# Fitting a nanobody to elongation factor 1-beta

A phenylalanine on a loop between two strands is the most distinctive residue of this site on elongation factor 1-beta from a TACK group archaeon. Aliphatic side chains flank it, and an acidic loop and several polar strand residues lie nearby. All structures here are computed, and every gain or loss of binding is a model's judgment of the interface, not a measurement.

The target: MGKVLVLVRLLPEDVETTPETLLERVKEKLPEIYEVLRHQAEPIAFGLQALRMIIAMPEEYIGGTNELEEILSQVQGVSQVDVLNVSRAL

The starting nanobody: QVQLQQSGGGLVQAGGSLRLSCAASGRTSSIIAMGWFRQAPGKEREFVGGIFSASGRTTYADSVRGRFTISRDDAKATVYLQMNSLKPEDTAVYYCATLVYLTPGGSNYLYEIWGQGTQVTVSS

A model of the two together, with the target as the first chain:
């Protein structure tokens, strides 16, 4: 029914881990209840690029973003997970 | 907060070696990368090389690859730049820099801290 949109940013461990690689690994690990709607590379510093994503999840999921954050933190090559915004979609 | 103290540098003949040090203090657990930049007179500052805290991987600019080596001493929160086979083209002010990530109060801050710079001069 309703969806929650979560804007996240993944910081890589180093320059060898690209946003494209991170996105592929995210899609492999992410349960089907989560859907990556949009993604974008974000230049940081030292040649690092972060991955920004908008992820949809069911509104009725009462755990909030904690499970999502844990899953993303376990993706190979991720050093930090930032939840930048959480909003409802109608 | 992170503070950086640089040491090393000086005058050396071409083909010689120097070792630069960068010691970090304060909230050093918040450092995600440390590295070196350099700026020659009349040129833009350029990346020399760096080390990433999580992976321990080092990376180098093409101009110094094979001649410069970055290492770290985790107990001292110190990164070293070993510069070998120095050329006159390596003459520059060398800056240590760090990329810092903090989450005070749940807000995410990503920023750079820079050392004071040290002169390296390579004579022909």
């Amino acid at each position: 029914m309703g969806k929650v949109l979560v804007l996240v940013r993944l910081l890589p461990e180093d320059v060898e881990t690209t946003p494209e690689t991170l996105l592929e690994r995210v899609k492999e690990k992410l349960p089907e209840i989560y859907e990556v709607l949009r993604h974008q590379a974000e230049p940081i510093a030292f040649g690092l690029q972060a991955l920004r994503m908008i992820i949809a999840m069911p509104e009725e999921y009462i755990g909030g973003t904690n499970e999502l954050e844990e899953i993303l933190s376990q993706v190979q090559g991720v050093s930090q997970v930032d939840v930048l915004n959480v909003s409802r979609a109608l | 907060q992170v503070q950086l103290q640089q040491s090393g540098g000086g005058l050396v003949q071409a083909g010689g070696s120097l070792r630069l040090s960068c010691a970090a203090s304060g909230r050093t657990s918040s450092i995600i990368a440390m590295g070196w930049f350099r700026q020659a007179p009349g040129k833009e500052r350029e990346f020399v090389g760096g080390i990433f805290s999580a992976s321990g991987r080092t990376t180098y600019a093409d101009s110094v690859r094979g001649r410069f080596t970055i290492s770290r001493d985790d107990a001292k929160a110190t990164v070293y730049l070993q510069m070998n086979s120095l050329k006159p083209e390596d003459t520059a002010v060398y800056y240590c820099a760090t990329l810092v990530y903090l989450t005070p109060g749940g807000s995410n801050y990503l920023y750079e801290i820079w050392g004071q710079g040290t002169q390296v001069t390579v004579s022909s």

Numbering runs sequentially along each chain, with no antibody scheme. Initially, the binder's Ala33, Phe37, Phe52 and Leu99 surround target Phe46. Its CDR2 meets the acidic loop, target Glu13 to Glu16, while CDR3 reaches target Ile44, Gln80 and Asp82. Each design changes the binder and is compared with the parent sequence, the best so far.

## Serine 55 to lysine

This design is expected to be a weaker binder. Ser55, in CDR2, hydrogen-bonds to target Asp14. Lysine looks attractive beside an acid, but the model finds no convincing pose, perhaps because a long side chain cannot replace that short-range bond.

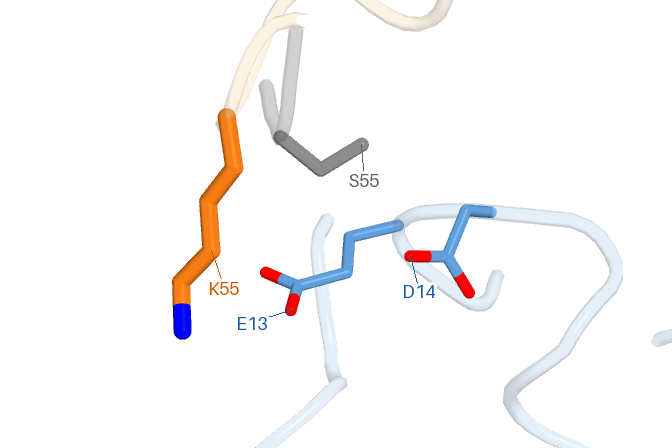
Serine 55 to lysine near target Glu13 and Asp14, with the old side chain gray, the new one orange and target residues blue. These views use one predicted model apiece and draw its polar contacts as dashes; the text follows the consensus of the predictions, so the two can differ.

## Alanine 54 to arginine, serine 55 to threonine

The pair comes out ahead in the prediction and is carried forward. Where Ala54 rested against target Glu13, arginine reaches the backbone of target Val78 and Ser79 and hydrogen-bonds there. Threonine keeps a hydroxyl for target Asp14 and adds packing against Glu13. Either change could be responsible.

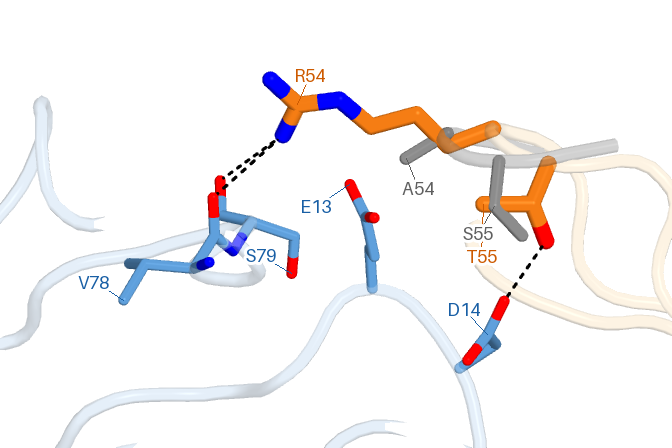
Alanine 54 to arginine and serine 55 to threonine, with target Glu13, Asp14, Val78 and Ser79.

## Arginine 54 to isoleucine, tyrosine 101 to asparagine

Binding is far less likely, by the model, and no reliable pose emerges. Isoleucine cannot make Arg54's hydrogen bonds, and asparagine may be too short to stand in for CDR3's Tyr101, which lies against target Gln80 and bonds to Asp82.

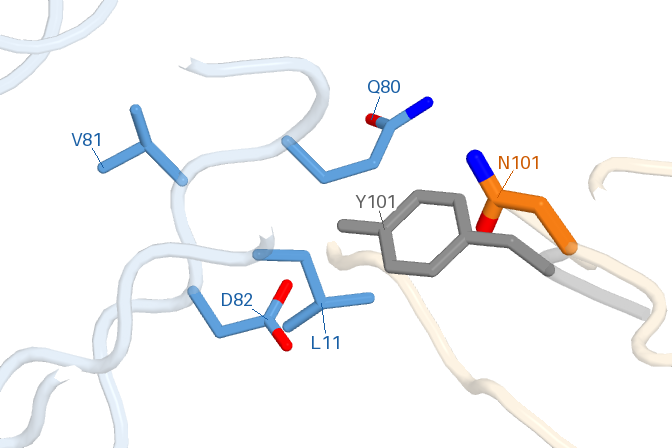
Tyrosine 101 to asparagine, overlaid on the parent's pose near target Gln80 and Asp82.

## Phenylalanine 52 to arginine, arginine 54 to leucine

This design falls far behind in the prediction, its placement uncertain. Phe52, in CDR2, sits against target Asp14, Val15, Phe46 and Leu48, mostly nonpolar company that probably suits a ring better than a charge. Leucine also gives up the hydrogen bonds at position 54.

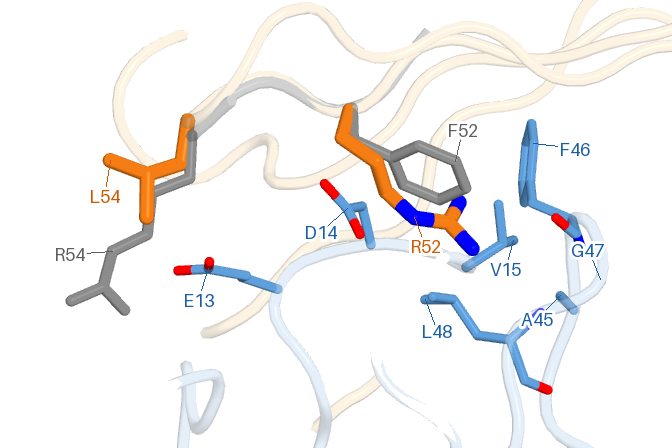
Phenylalanine 52 to arginine and arginine 54 to leucine, overlaid on the parent's pose near target Asp14, Val15, Phe46 and Leu48.

## Isoleucine 32 to glutamate

The model expects a stronger binder, and this becomes the parent sequence. Ile32, in CDR1, only grazes target Leu11. Glutamate packs against that leucine and hydrogen-bonds to target Ser79 and Gln80. These bonds plausibly account for the gain, outweighing binder Arg54's lost bond to the target's Val78 backbone.

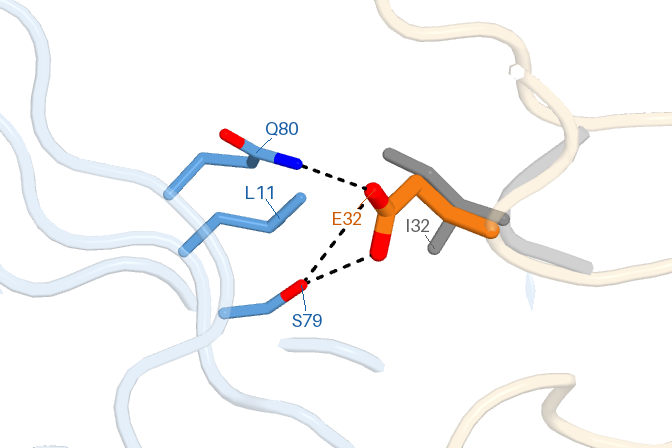
Isoleucine 32 to glutamate, with target Leu11, Ser79 and Gln80.

## Alanine 33 to valine, phenylalanine 52 to tyrosine, tyrosine 101 to histidine

Together these are expected to give a much weaker binder, with no trustworthy pose. The binder's Ala33 and Phe52 both touch target Phe46, and its Tyr101 bonds to target Asp82. Each replacement is chemically modest, and the contacts do not explain the drop.

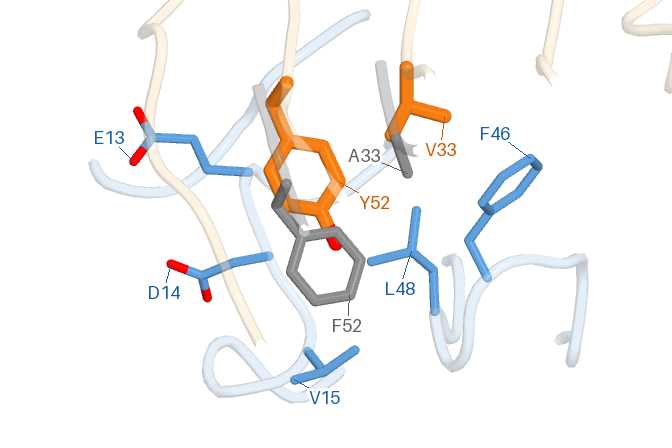
Alanine 33 to valine and phenylalanine 52 to tyrosine, with target Val15, Phe46 and Leu48.

## Arginine 54 to alanine, threonine 55 to serine, tyrosine 101 to arginine, leucine 110 to valine

The design lands far behind in the prediction and cannot be docked with confidence. Reverting CDR2 sacrifices Arg54's bonds to target Ser79. In CDR3, arginine replaces the ring beside target Gln80 and Asp82, and valine shortens a side chain touching target Leu11 and Ile44. These effects cannot be separated.

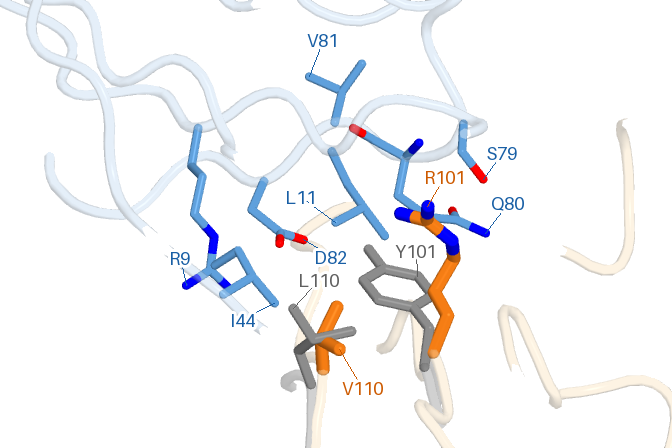
Tyrosine 101 to arginine and leucine 110 to valine, overlaid on the parent's pose near target Leu11, Ile44, Gln80 and Asp82.

## Alanine 33 to valine, tyrosine 101 to histidine, glutamate 112 to leucine

This combination is more likely to bind, by the model, and is kept. Val33 stays against target Phe46, and His101 hydrogen-bonds to target Gln80 as well as Asp82. Glu112, in CDR3, touched target Ala45; leucine also reaches Phe46, plausibly a better match for that nonpolar patch.

Elsewhere, binder Asn108 trades its bond to target Asp82 for one to the Val83 backbone, and binder Leu110 picks up target Arg9. Val33 and His101 also appeared in a losing design, so context evidently matters.

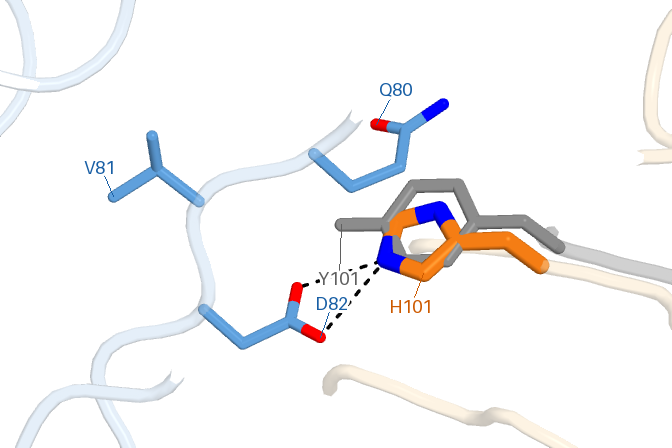
Tyrosine 101 to histidine, with target Gln80, Val81 and Asp82.

## Glycine 35 to arginine, phenylalanine 52 to glutamate

A much weaker binder is expected, and the pose is unresolved. Gly35 just brushes target Phe46, so arginine may crowd that ring. Glutamate removes the aromatic packing at position 52 and could repel target Asp14.

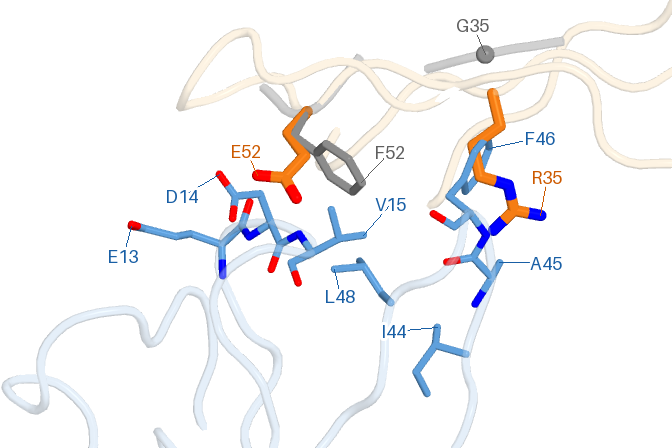
Glycine 35 to arginine and phenylalanine 52 to glutamate, overlaid on the parent's pose near target Asp14, Val15 and Phe46.

## Glycine 35 to asparagine, arginine 57 to tryptophan, alanine 97 to serine, leucine 99 to serine

The prediction puts this design far behind, without a dependable pose. Tryptophan cannot form Arg57's salt bridge with target Asp14. The other changes put polar groups around target Phe46, one at the expense of Leu99's packing against it and Ile44. Any could contribute.

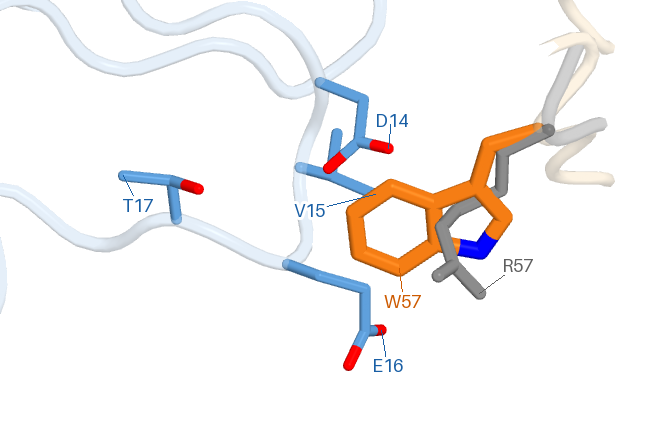
Arginine 57 to tryptophan, overlaid on the parent's pose near target Asp14 and Glu16.

## Glycine 35 to alanine

By the model, binding becomes far less likely. One added methyl group beside target Phe46 is enough to lose a credible pose. Glycine probably leaves room for the ring, or permits a backbone shape the binder needs; either fits the arginine and asparagine results too.

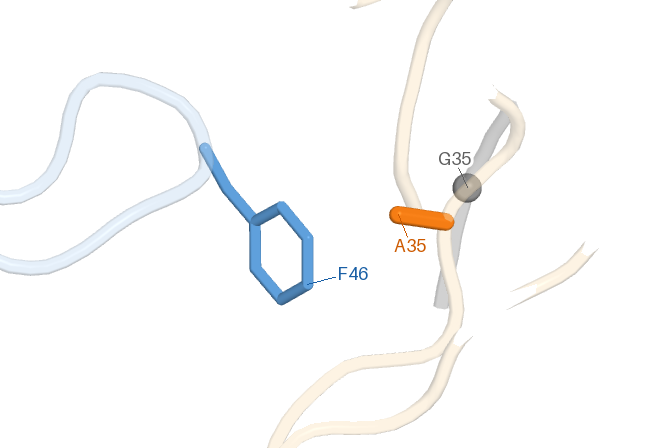
Glycine 35 to alanine, with target Phe46.

## Phenylalanine 52 to tyrosine, threonine 98 to tyrosine, serine 107 to leucine, tyrosine 111 to glutamate

This design comes out ahead in the prediction and becomes the parent sequence. Tyr52 retains the packing against target Asp14, Val15 and Leu48, and now hydrogen-bonds to the backbone of Phe46 in place of packing against that residue. None of the three new CDR3 residues touches the target consistently, though Thr98 had skimmed Phe46. Binder Asn108 loses its bond to target Val83, and binder Leu112 leaves target Ala45.

The tyrosine's bond is a tempting explanation, but the change is not isolated, and it appeared earlier in a losing combination.

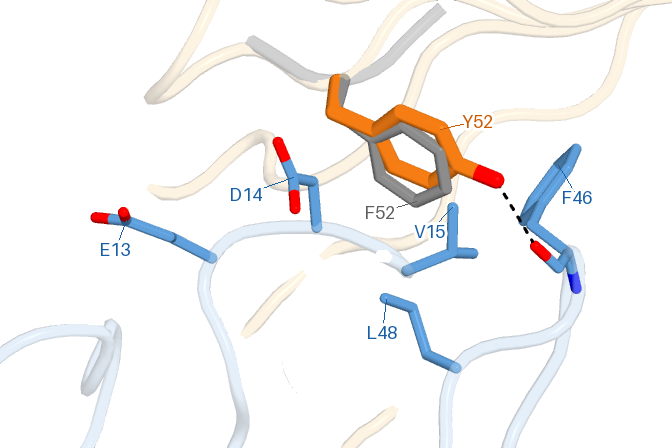
Phenylalanine 52 to tyrosine, with target Asp14, Val15, Phe46 and Leu48.

## Tyrosine 52 to lysine

This is expected to be a far weaker binder, one the model cannot place reliably. Lysine removes both the ring against target Val15 and Leu48 and the hydroxyl facing the Phe46 backbone. With the arginine and glutamate results, this suggests the position needs an aromatic side chain.

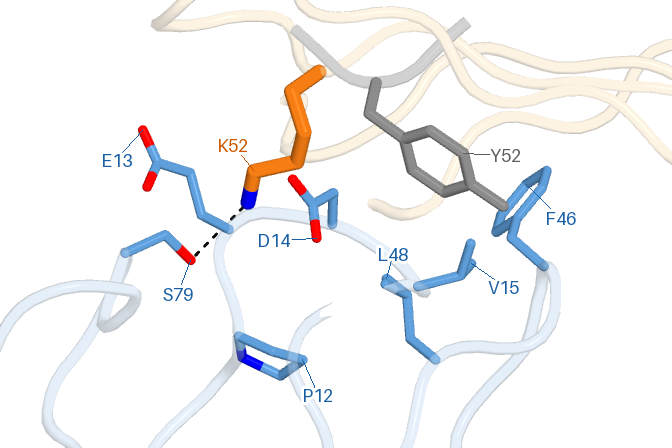
Tyrosine 52 to lysine, with target Asp14, Val15, Phe46 and Leu48.

## Proline 104 to arginine, leucine 110 to proline

The pair comes out about level in the prediction, so the parent sequence stays. Position 104 makes no lasting contact either way. Pro110 keeps leucine's packing against target Arg9 and Ile44 but loses Leu11, a contact that seems dispensable here.

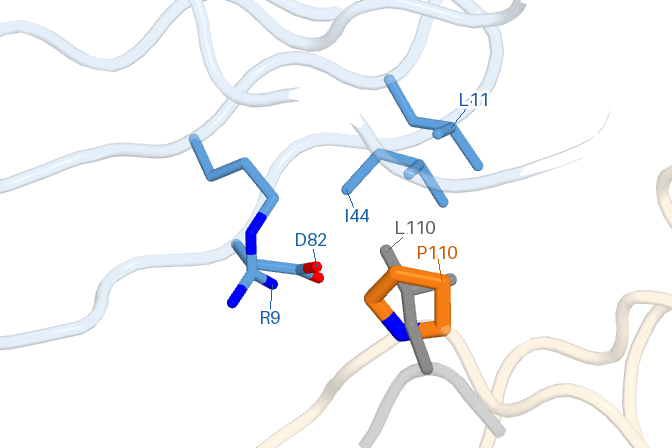
Leucine 110 to proline, with target Arg9, Leu11 and Ile44.

## Valine 33 to phenylalanine, leucine 110 to phenylalanine, leucine 112 to aspartate

The model rates this design much less likely to bind and settles on no pose. The new rings may overfill the spaces beside target Phe46 and Ile44, while aspartate puts a charge where Leu112 covered Phe46.

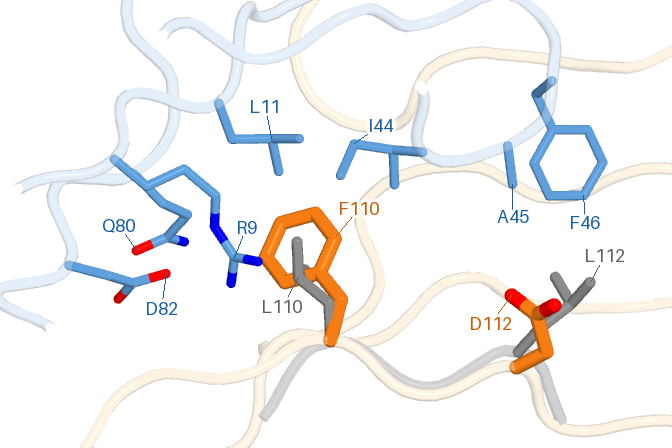
Leucine 110 to phenylalanine and leucine 112 to aspartate, overlaid on the parent's pose near target Arg9, Ile44 and Phe46.

## Tyrosine 52 to threonine, threonine 55 to isoleucine, leucine 112 to phenylalanine

These changes leave the design far behind in the prediction, with its position in doubt. Threonine is probably too small to cover target Val15 and Leu48, isoleucine lacks the hydroxyl for target Asp14, and phenylalanine may crowd target Phe46.

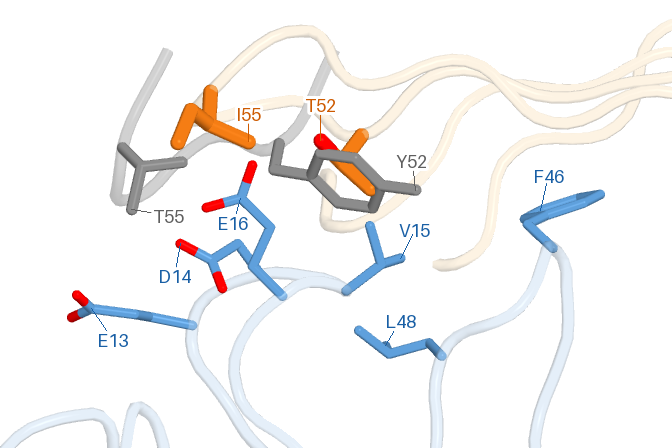
Tyrosine 52 to threonine and threonine 55 to isoleucine, with target Asp14, Val15, Phe46 and Leu48.

## What the target asks of a binder

The best design is the one that introduced Tyr52, Tyr98, Leu107 and Glu111, inheriting Glu32, Val33, Arg54, Thr55, His101 and Leu112. Its interface is confidently modelled, and it is expected to be a far stronger binder than the start.

Its sequence: QVQLQQSGGGLVQAGGSLRLSCAASGRTSSIEVMGWFRQAPGKEREFVGGIYSRTGRTTYADSVRGRFTISRDDAKATVYLQMNSLKPEDTAVYYCAYLVHLTPGGLNYLELIWGQGTQVTVSS

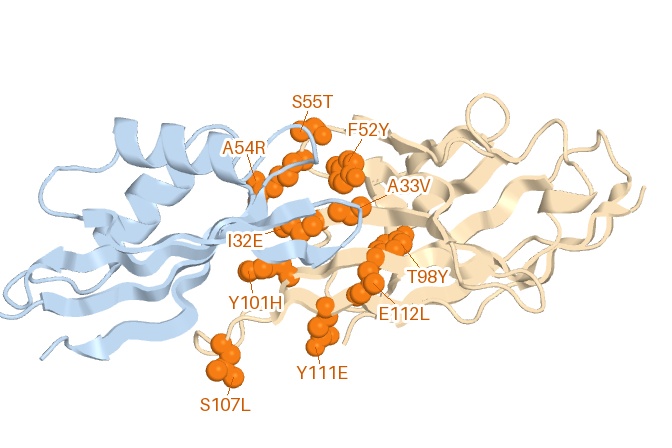
The final complex, with the target pale blue, the binder pale orange and side chains that differ from the start as orange spheres.

The predictions favor a nonpolar cradle for target Phe46, formed by the binder's Val33, Phe37, Phe47, Leu99 and Leu112, with glycine kept at position 35. Beside it, they favor an aromatic ring at binder position 52 over target Val15 and Leu48, and leucine or proline at 110 against target Ile44.

Around that core, the model prefers polar partners: binder Thr55 and Arg57 for target Asp14, binder Glu32 and Arg54 around target Ser79, and binder His101 beside target Gln80 and Asp82. The clearest things to avoid, each predicted to hurt on its own, are even a methyl group at position 35 and lysine at 52 or 55. Added bulk or polarity around target Phe46 also looks risky, though that evidence comes from combined changes.